User: A histidine sits in the middle of this site on a Shewanella globin, with tyrosines to one side and charged residues around the rim.

The target is: MKDYNAIFNASYERITKRYYDEFIEIFYYKLTSKCPDIKSRIEALDMNTQRHVFKHSLAYMVYFSSVRVSDDDLTKLAIRHQTMGIKDSQFPLWLDAFVETLPQVDSRYTDDDADAWRIILSPSIEFMKCISHRVKP

The starting minibinder is: MNAVEFAKELLYIFKELAKEVKNPNKKEEVKELEKKMEELVKKMEKVVKNSGDEKKEQEILKQMFELLFEIEDIILQ

Backbone model:
Amino acid sequence: MKDYNAIFNASYERITKRYYDEFIEIFYYKLTSKCPDIKSRIEALDMNTQRHVFKHSLAYMVYFSSVRVSDDDLTKLAIRHQTMGIKDSQFPLWLDAFVETLPQVDSRYTDDDADAWRIILSPSIEFMKCISHRVKP
Amino acid sequence: MNAVEFAKELLYIFKELAKEVKNPNKKEEVKELEKKMEELVKKMEKVVKNSGDEKKEQEILKQMFELLFEIEDIILQ
Repeated sequence: MKDYNAIFNASYERITKRYYDEFIEIFYYKLTSKCPDIKSRIEALDMNTQRHVFKHSLAYMVYFSSVRVSDDDLTKLAIRHQTMGIKDSQFPLWLDAFVETLPQVDSRYTDDDADAWRIILSPSIEFMKCISHRVKP
Repeated sequence: MNAVEFAKELLYIFKELAKEVKNPNKKEEVKELEKKMEELVKKMEKVVKNSGDEKKEQEILKQMFELLFEIEDIILQ
């Protein structure tokens, strides 16, 4: 059995300590390519704001994977992604864009890294999809 | 990444977001929120050194995330 927690922790450290801004830039390029209808809303924020909102969102999703407690903060995260125009059907595309960015910045990437990230991020993604169905614009 | 390192990462993200607040009417509120974030990092350092109580660590992180959502609300107004 592979130790996906150890694989995740190593990949998280490589991304956030070495390649974070480049990762975020490529991630948003891939996300808007998969979801062109959200491009203008993402670009309405200046680059520093985009980067640090992303960093906050990712940190929260990692935290959520360990505590698994539904609360107001996760609802706020889901609403913020809806405000950016991300529809419930597009959250899988968000995760795809994330995982596809890994090999483009990380020379040590293996497919086990993609598996580890999907394991860690999926609880937050599924919860946000569930909230998006229940929140009416 | 251990709990202290994670809390310090959250403080860093908060400080970078705080630089993006351009509304001068919000500057004092942002200073108070940043002070609370700094106090929470110090509280995390004590919890980890004294006992490493996972429940207390998670409660500190929850409070830090609440402040991060607050600064984002200020920016997006």

How do they meet?

Advisor: Binder helices 1 and 3 lie across that histidine, target H56. Binder F6, F65 and F69 cover the neighboring surface formed by target A59, Y60 and Y63, while binder E72 and D73 pair with target R80. All the structures here are predicted, and the changes in binding are computed from them rather than measured.

User: What do the binder mutations E20Y and E66H do?

Advisor: E20 hydrogen-bonds to target N48 and sits near the similarly charged D46, while E66 is near target D73. Computed binding goes down sharply. H66 gains a hydrogen bond to target D73, but Y20 only grazes target D46 and T49. Relieving the repulsion apparently does not repay the costs, which may include the lost N48 bond.

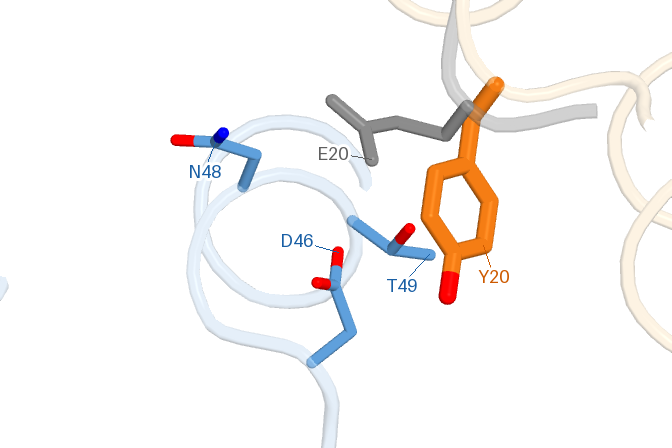
E20Y beside target D46, N48 and T49, with the old side chain gray, the new one orange and target residues blue. Only one of the repeated predictions is pictured each time, with dashes for its possible hydrogen bonds; some don't hold up in repeat predictions, and the text doesn't count them.

User: What about E9L with K62R, again from the start?

Advisor: E9 hydrogen-bonds to target Y12, and K62 brushes target Y63, D71 and D73. Computed binding goes up, making this design the current lead. L9 lightly touches target Y12 and T16, and R62 grazes target Y63. Binder F6 now also reaches Y12, binder D73 pairs with target K76, and binder E66 escapes its close approach to target D73. Leucine may suit the Y12 ring, though either mutation could contribute.

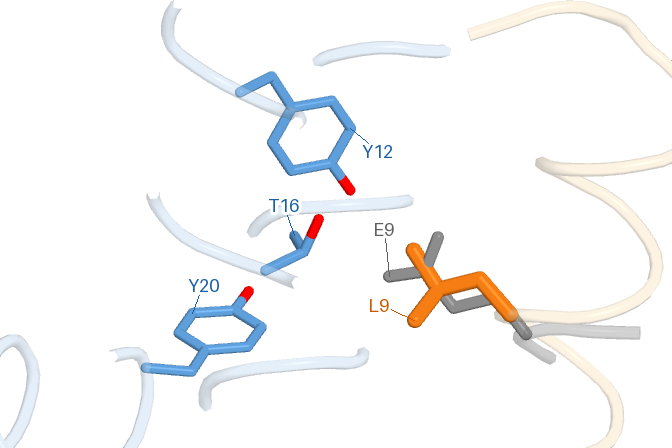
E9L with target Y12, T16 and Y20.

User: And R62K with E72Q?

Advisor: R62 skims target Y63. E72 rests against target V53 and H56, hydrogen-bonding to the histidine and forming a salt bridge with R80. Computed binding goes far down, and no reliable pose emerges. Lysine at 62 was tolerated in the starting design, so suspicion falls on glutamine, which lacks the charge for a salt bridge.

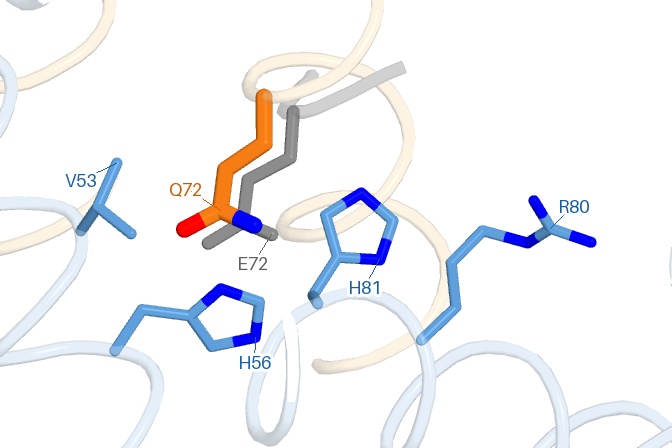
E72Q with target V53, H56, R80 and H81.

User: How do E5Y and I13Y fare in helix 1?

Advisor: E5 lies near the acidic target E13, and I13 rests on target K55 and H56. Computed binding goes down steeply, with the binder's placement uncertain. Tyrosine may be too bulky at 13, but its effect is not isolated.

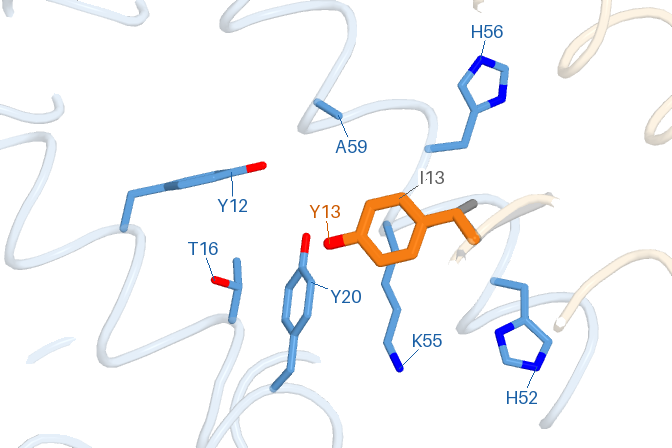
I13Y among target residues including H52, K55, H56 and A59.

User: What happens with E16D and I75V?

Advisor: E16 leans on target H52, and I75 just reaches target T49. Computed binding goes up, so both mutations join L9 and R62 in the current lead. Each side chain is a carbon shorter yet keeps the same partner, so the contacts do not explain the gain.

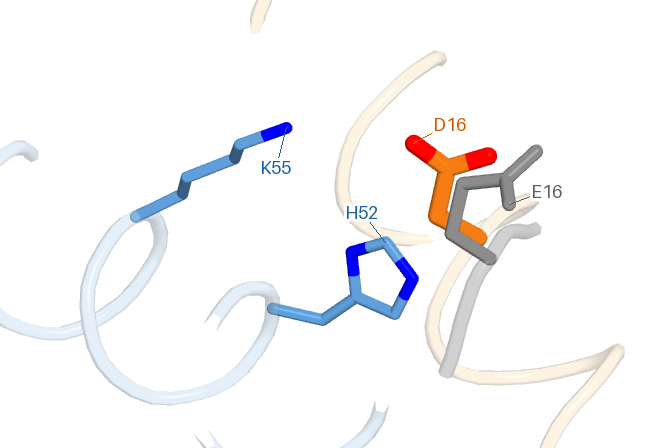
E16D with target H52 and K55.

User: From there, what about D16K and Q58N?

Advisor: D16 contacts target H52, and Q58, in helix 3, contacts target V67. Computed binding goes down a long way. Both contacts survive, and N58 adds a backbone hydrogen bond with target Y63. One possible cause is the new positive charge at 16, in the neighborhood of target K55.

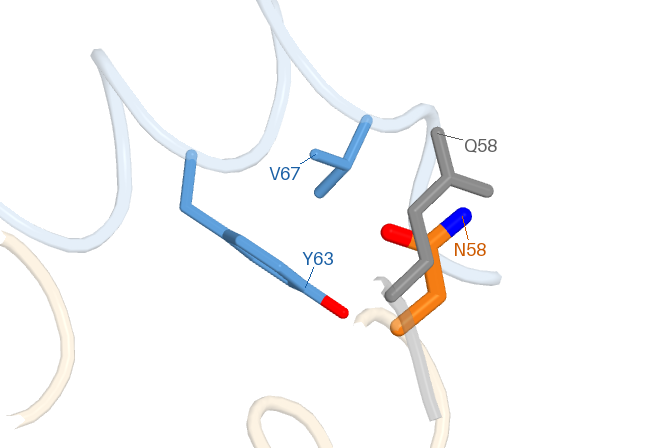
Q58N with target Y63 and V67.

User: What do M1N and E72V do?

Advisor: M1, at the binder's tip, lies on target Y12, while E72 engages target V53, H56 and R80. Computed binding goes down sharply, leaving no dependable pose. Valine can supply neither glutamate's hydrogen bond nor its salt bridge, although losing methionine could also matter.

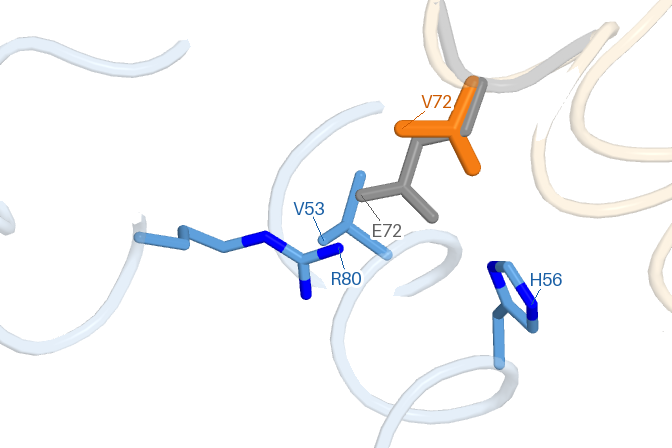
E72V laid onto the current lead's pose, with target V53, H56 and R80.

User: And L17D with E72S?

Advisor: L17 sits against target H52, and E72 links target H56 and R80. Computed binding goes far down. D17 hydrogen-bonds to target H52 and H56, S72 bonds to H52 and touches target H81, and binder D16 pairs with target K55. However, the R80 salt bridge disappears and binder F65 leaves H56. The new polar contacts seem a poor substitute.

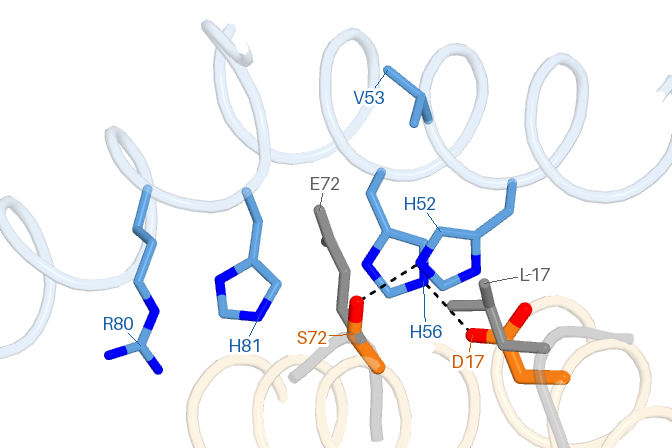
E72S and L17D with target H52, V53, H56, R80 and H81.

User: How about M1E with E72L?

Advisor: M1 touches target Y12, and E72 meets target V53 alongside its polar partners. Computed binding goes down heavily, and the pose is unresolved. Leucine could cover V53 but cannot pair with R80. Every replacement of E72 points toward a need for its charge, though each comes with another mutation.

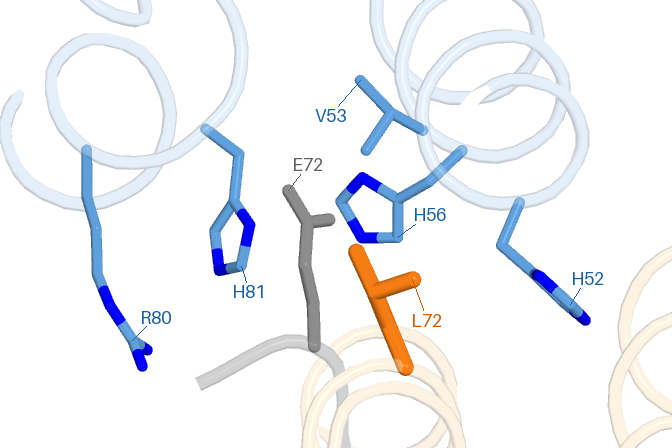
E72L with target H52, V53, H56, R80 and H81.

User: What comes of L9I and D73E?

Advisor: In the current lead, L9 rests on target Y12 and T16, and binder D73 forms a salt bridge with target K76. Computed binding goes down greatly. Neither new residue holds a steady contact. Both keep their chemical class, which suggests that branching or length matters.

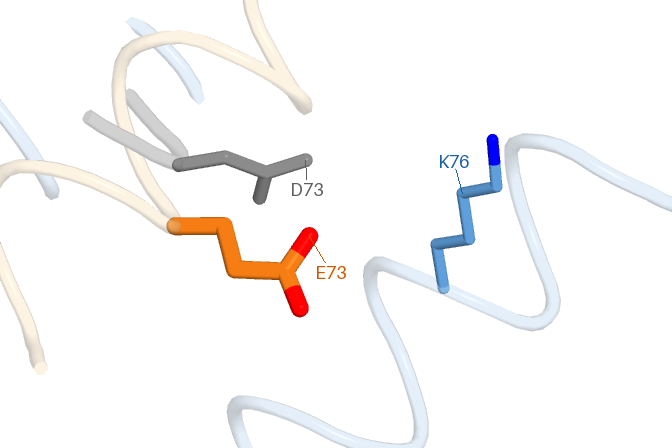
Binder D73E with target K76.

User: What about L10Y and E20K?

Advisor: L10 grazes target A59, and E20 remains near target D46. Computed binding goes down sharply, without a trustworthy pose. Lysine ought to complement D46, so crowding by tyrosine at 10 is a plausible cause, but E20K cannot be cleared.

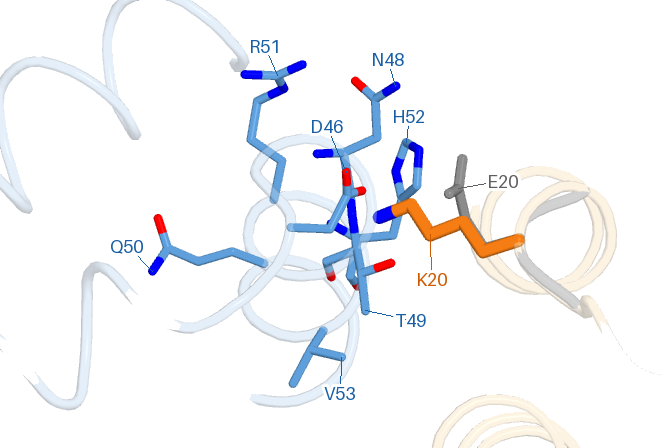
E20K laid onto the current lead's pose, near target residues including D46, N48, R51 and H52.

User: And L17K with L68K?

Advisor: These leucines lie against target H52 and H56, respectively. Computed binding goes far down, and the binder finds no clear placement. Partly burying positive charges against the histidines probably costs too much, since lysine prefers to keep its tip in water.

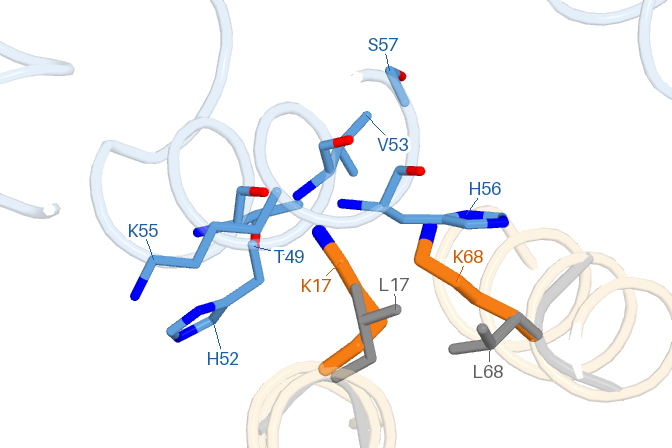
L17K and L68K laid onto the current lead's pose, near target residues including H52, K55 and H56.

User: How does a design with F6L and E66R do?

Advisor: F6 spans target Y12, A59 and Y63, whereas E66 hardly meets target D73. Computed binding goes down steeply, and the pose is uncertain. Leucine may be too small to bridge the tyrosines, with the arginine's share unknown.

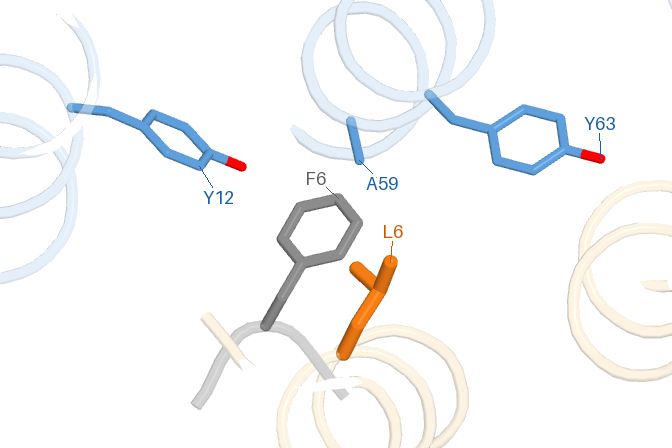
F6L with target Y12, A59 and Y63.

User: What do L9Q and F65Y change?

Advisor: L9 covers target Y12 and T16, and F65 nestles among target H56, A59, Y60 and Y63. Computed binding goes down by a wide margin, with no settled pose. Both mutations add polarity to nonpolar contacts, and the hydroxyl at 65 may lack room or a partner.

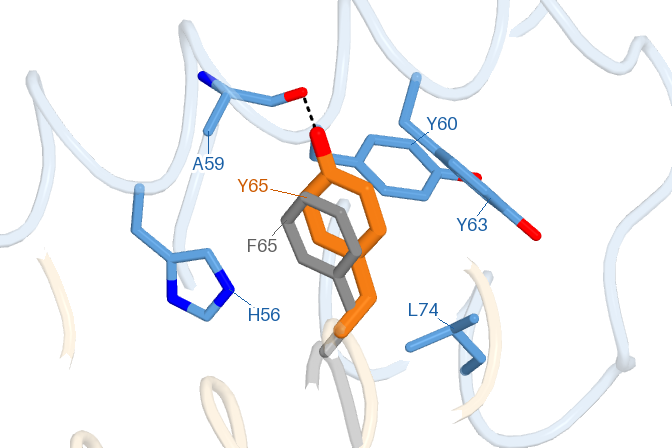
F65Y with target H56, A59, Y60, Y63 and L74.

User: And L9E with E28K?

Advisor: L9 lies on target Y12 and T16, while E28, in helix 2, has no lasting target contact. Computed binding goes down, though less than in the other losses. E9 touches Y12 and regains its hydrogen bond, but binder F6 loses that tyrosine. K28 stays off the target, so this reversal supports a preference for leucine at 9.

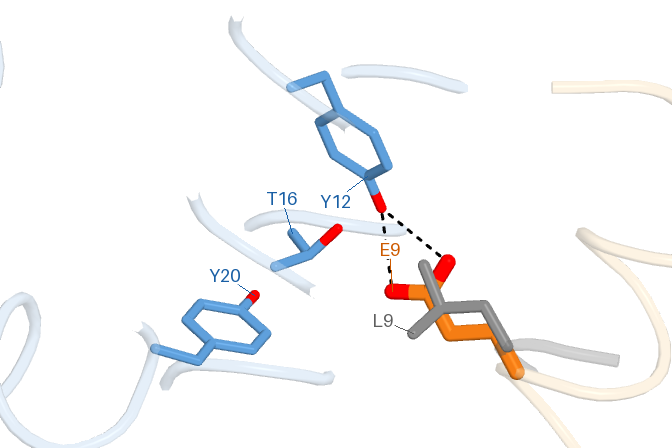
L9E with target Y12, T16 and Y20.

User: What happens with E5Y and F65I?

Advisor: E5 is near target E13, and F65 meets target H56, A59, Y60 and Y63. Computed binding goes down sharply. Y5 rests on E13 and hydrogen-bonds to target T16, but I65 keeps only the tyrosines, and binder I13 also loses H56. Isoleucine probably leaves the center underfilled.

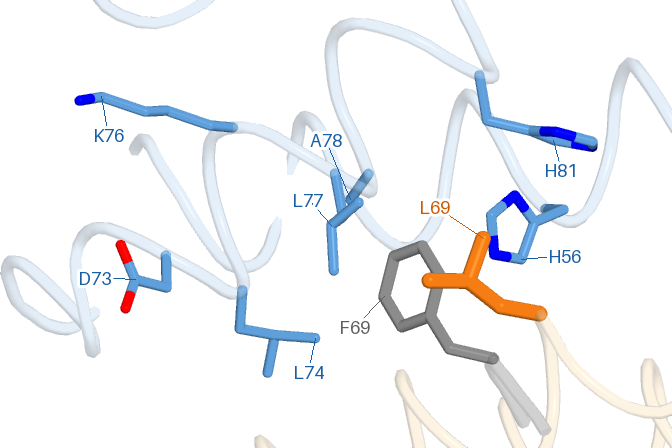
F69L with target H56, D73, K76 and L77.

User: How about L17K with F69L?

Advisor: L17 contacts target H52, and F69 stretches across target H56, Y60, D73, K76 and L77. Computed binding goes far down, and no reliable pose is predicted. Leucine may not cover the ring's footprint, but L17K also appears in an earlier large loss and could be responsible.

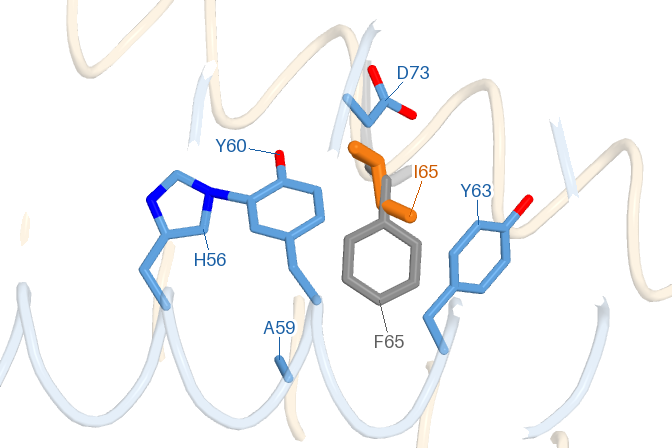
F65I with target H56, A59, Y60, Y63 and D73.

User: And L10F with L61Q?

Advisor: L10 skims target A59, and L61 leans on target Y63. Computed binding goes down heavily, with the placement unclear. A ring at 10 may crowd the interface, as suspected for tyrosine, or glutamine may cover Y63 poorly.

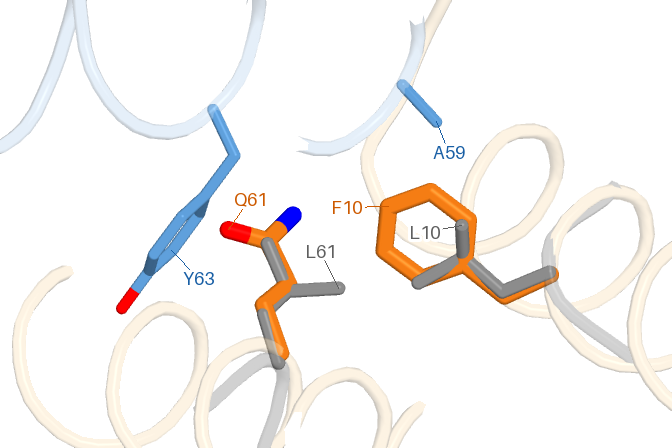
L61Q and L10F laid onto the current lead's pose, with target A59 and Y63.

User: Which design comes out best, and what does this target want?

Advisor: The best carries E9L, E16D, K62R and I75V. Its computed binding is up from the start, and its interface is predicted with confidence.

Its sequence is: MNAVEFAKLLLYIFKDLAKEVKNPNKKEEVKELEKKMEELVKKMEKVVKNSGDEKKEQEILRQMFELLFEIEDIVLQ

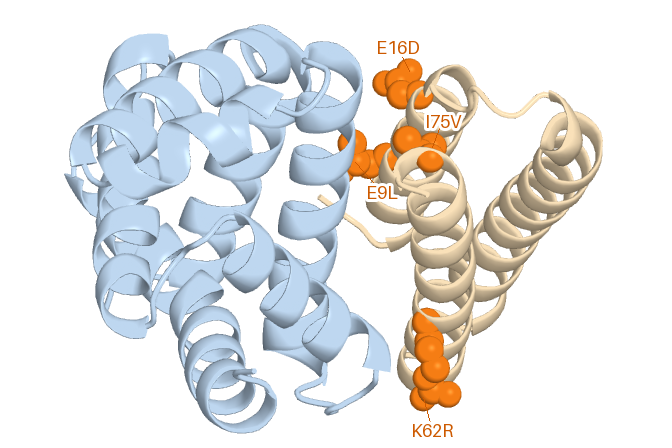
The final complex, with the target pale blue, the binder pale orange and side chains that differ from the start as orange spheres.

The predictions favor a closely fitted nonpolar center, although paired mutations make each residue's role an inference. Phenylalanines at binder 6, 65 and 69 cover the surface from target Y12 through Y63 and Y60 to H56. Around them, aliphatic side chains fit: binder L9 on target Y12 and T16, I13 and L68 on target H56, L17 on target H52, and L61 on target Y63.

At the rim, they favor acids of the right reach: binder E72 for target H56 and R80, and binder D73 for target K76. Binder D16, R62 and V75 belong to improved designs, with their separate contributions unknown.

They argue against removing the charge at 72, shrinking the phenylalanines, putting rings at 10 or 13, and introducing polar or charged groups into the nonpolar contacts. Extra hydrogen bonds do not restore computed binding in designs that give up central packing or the salt bridge to target R80.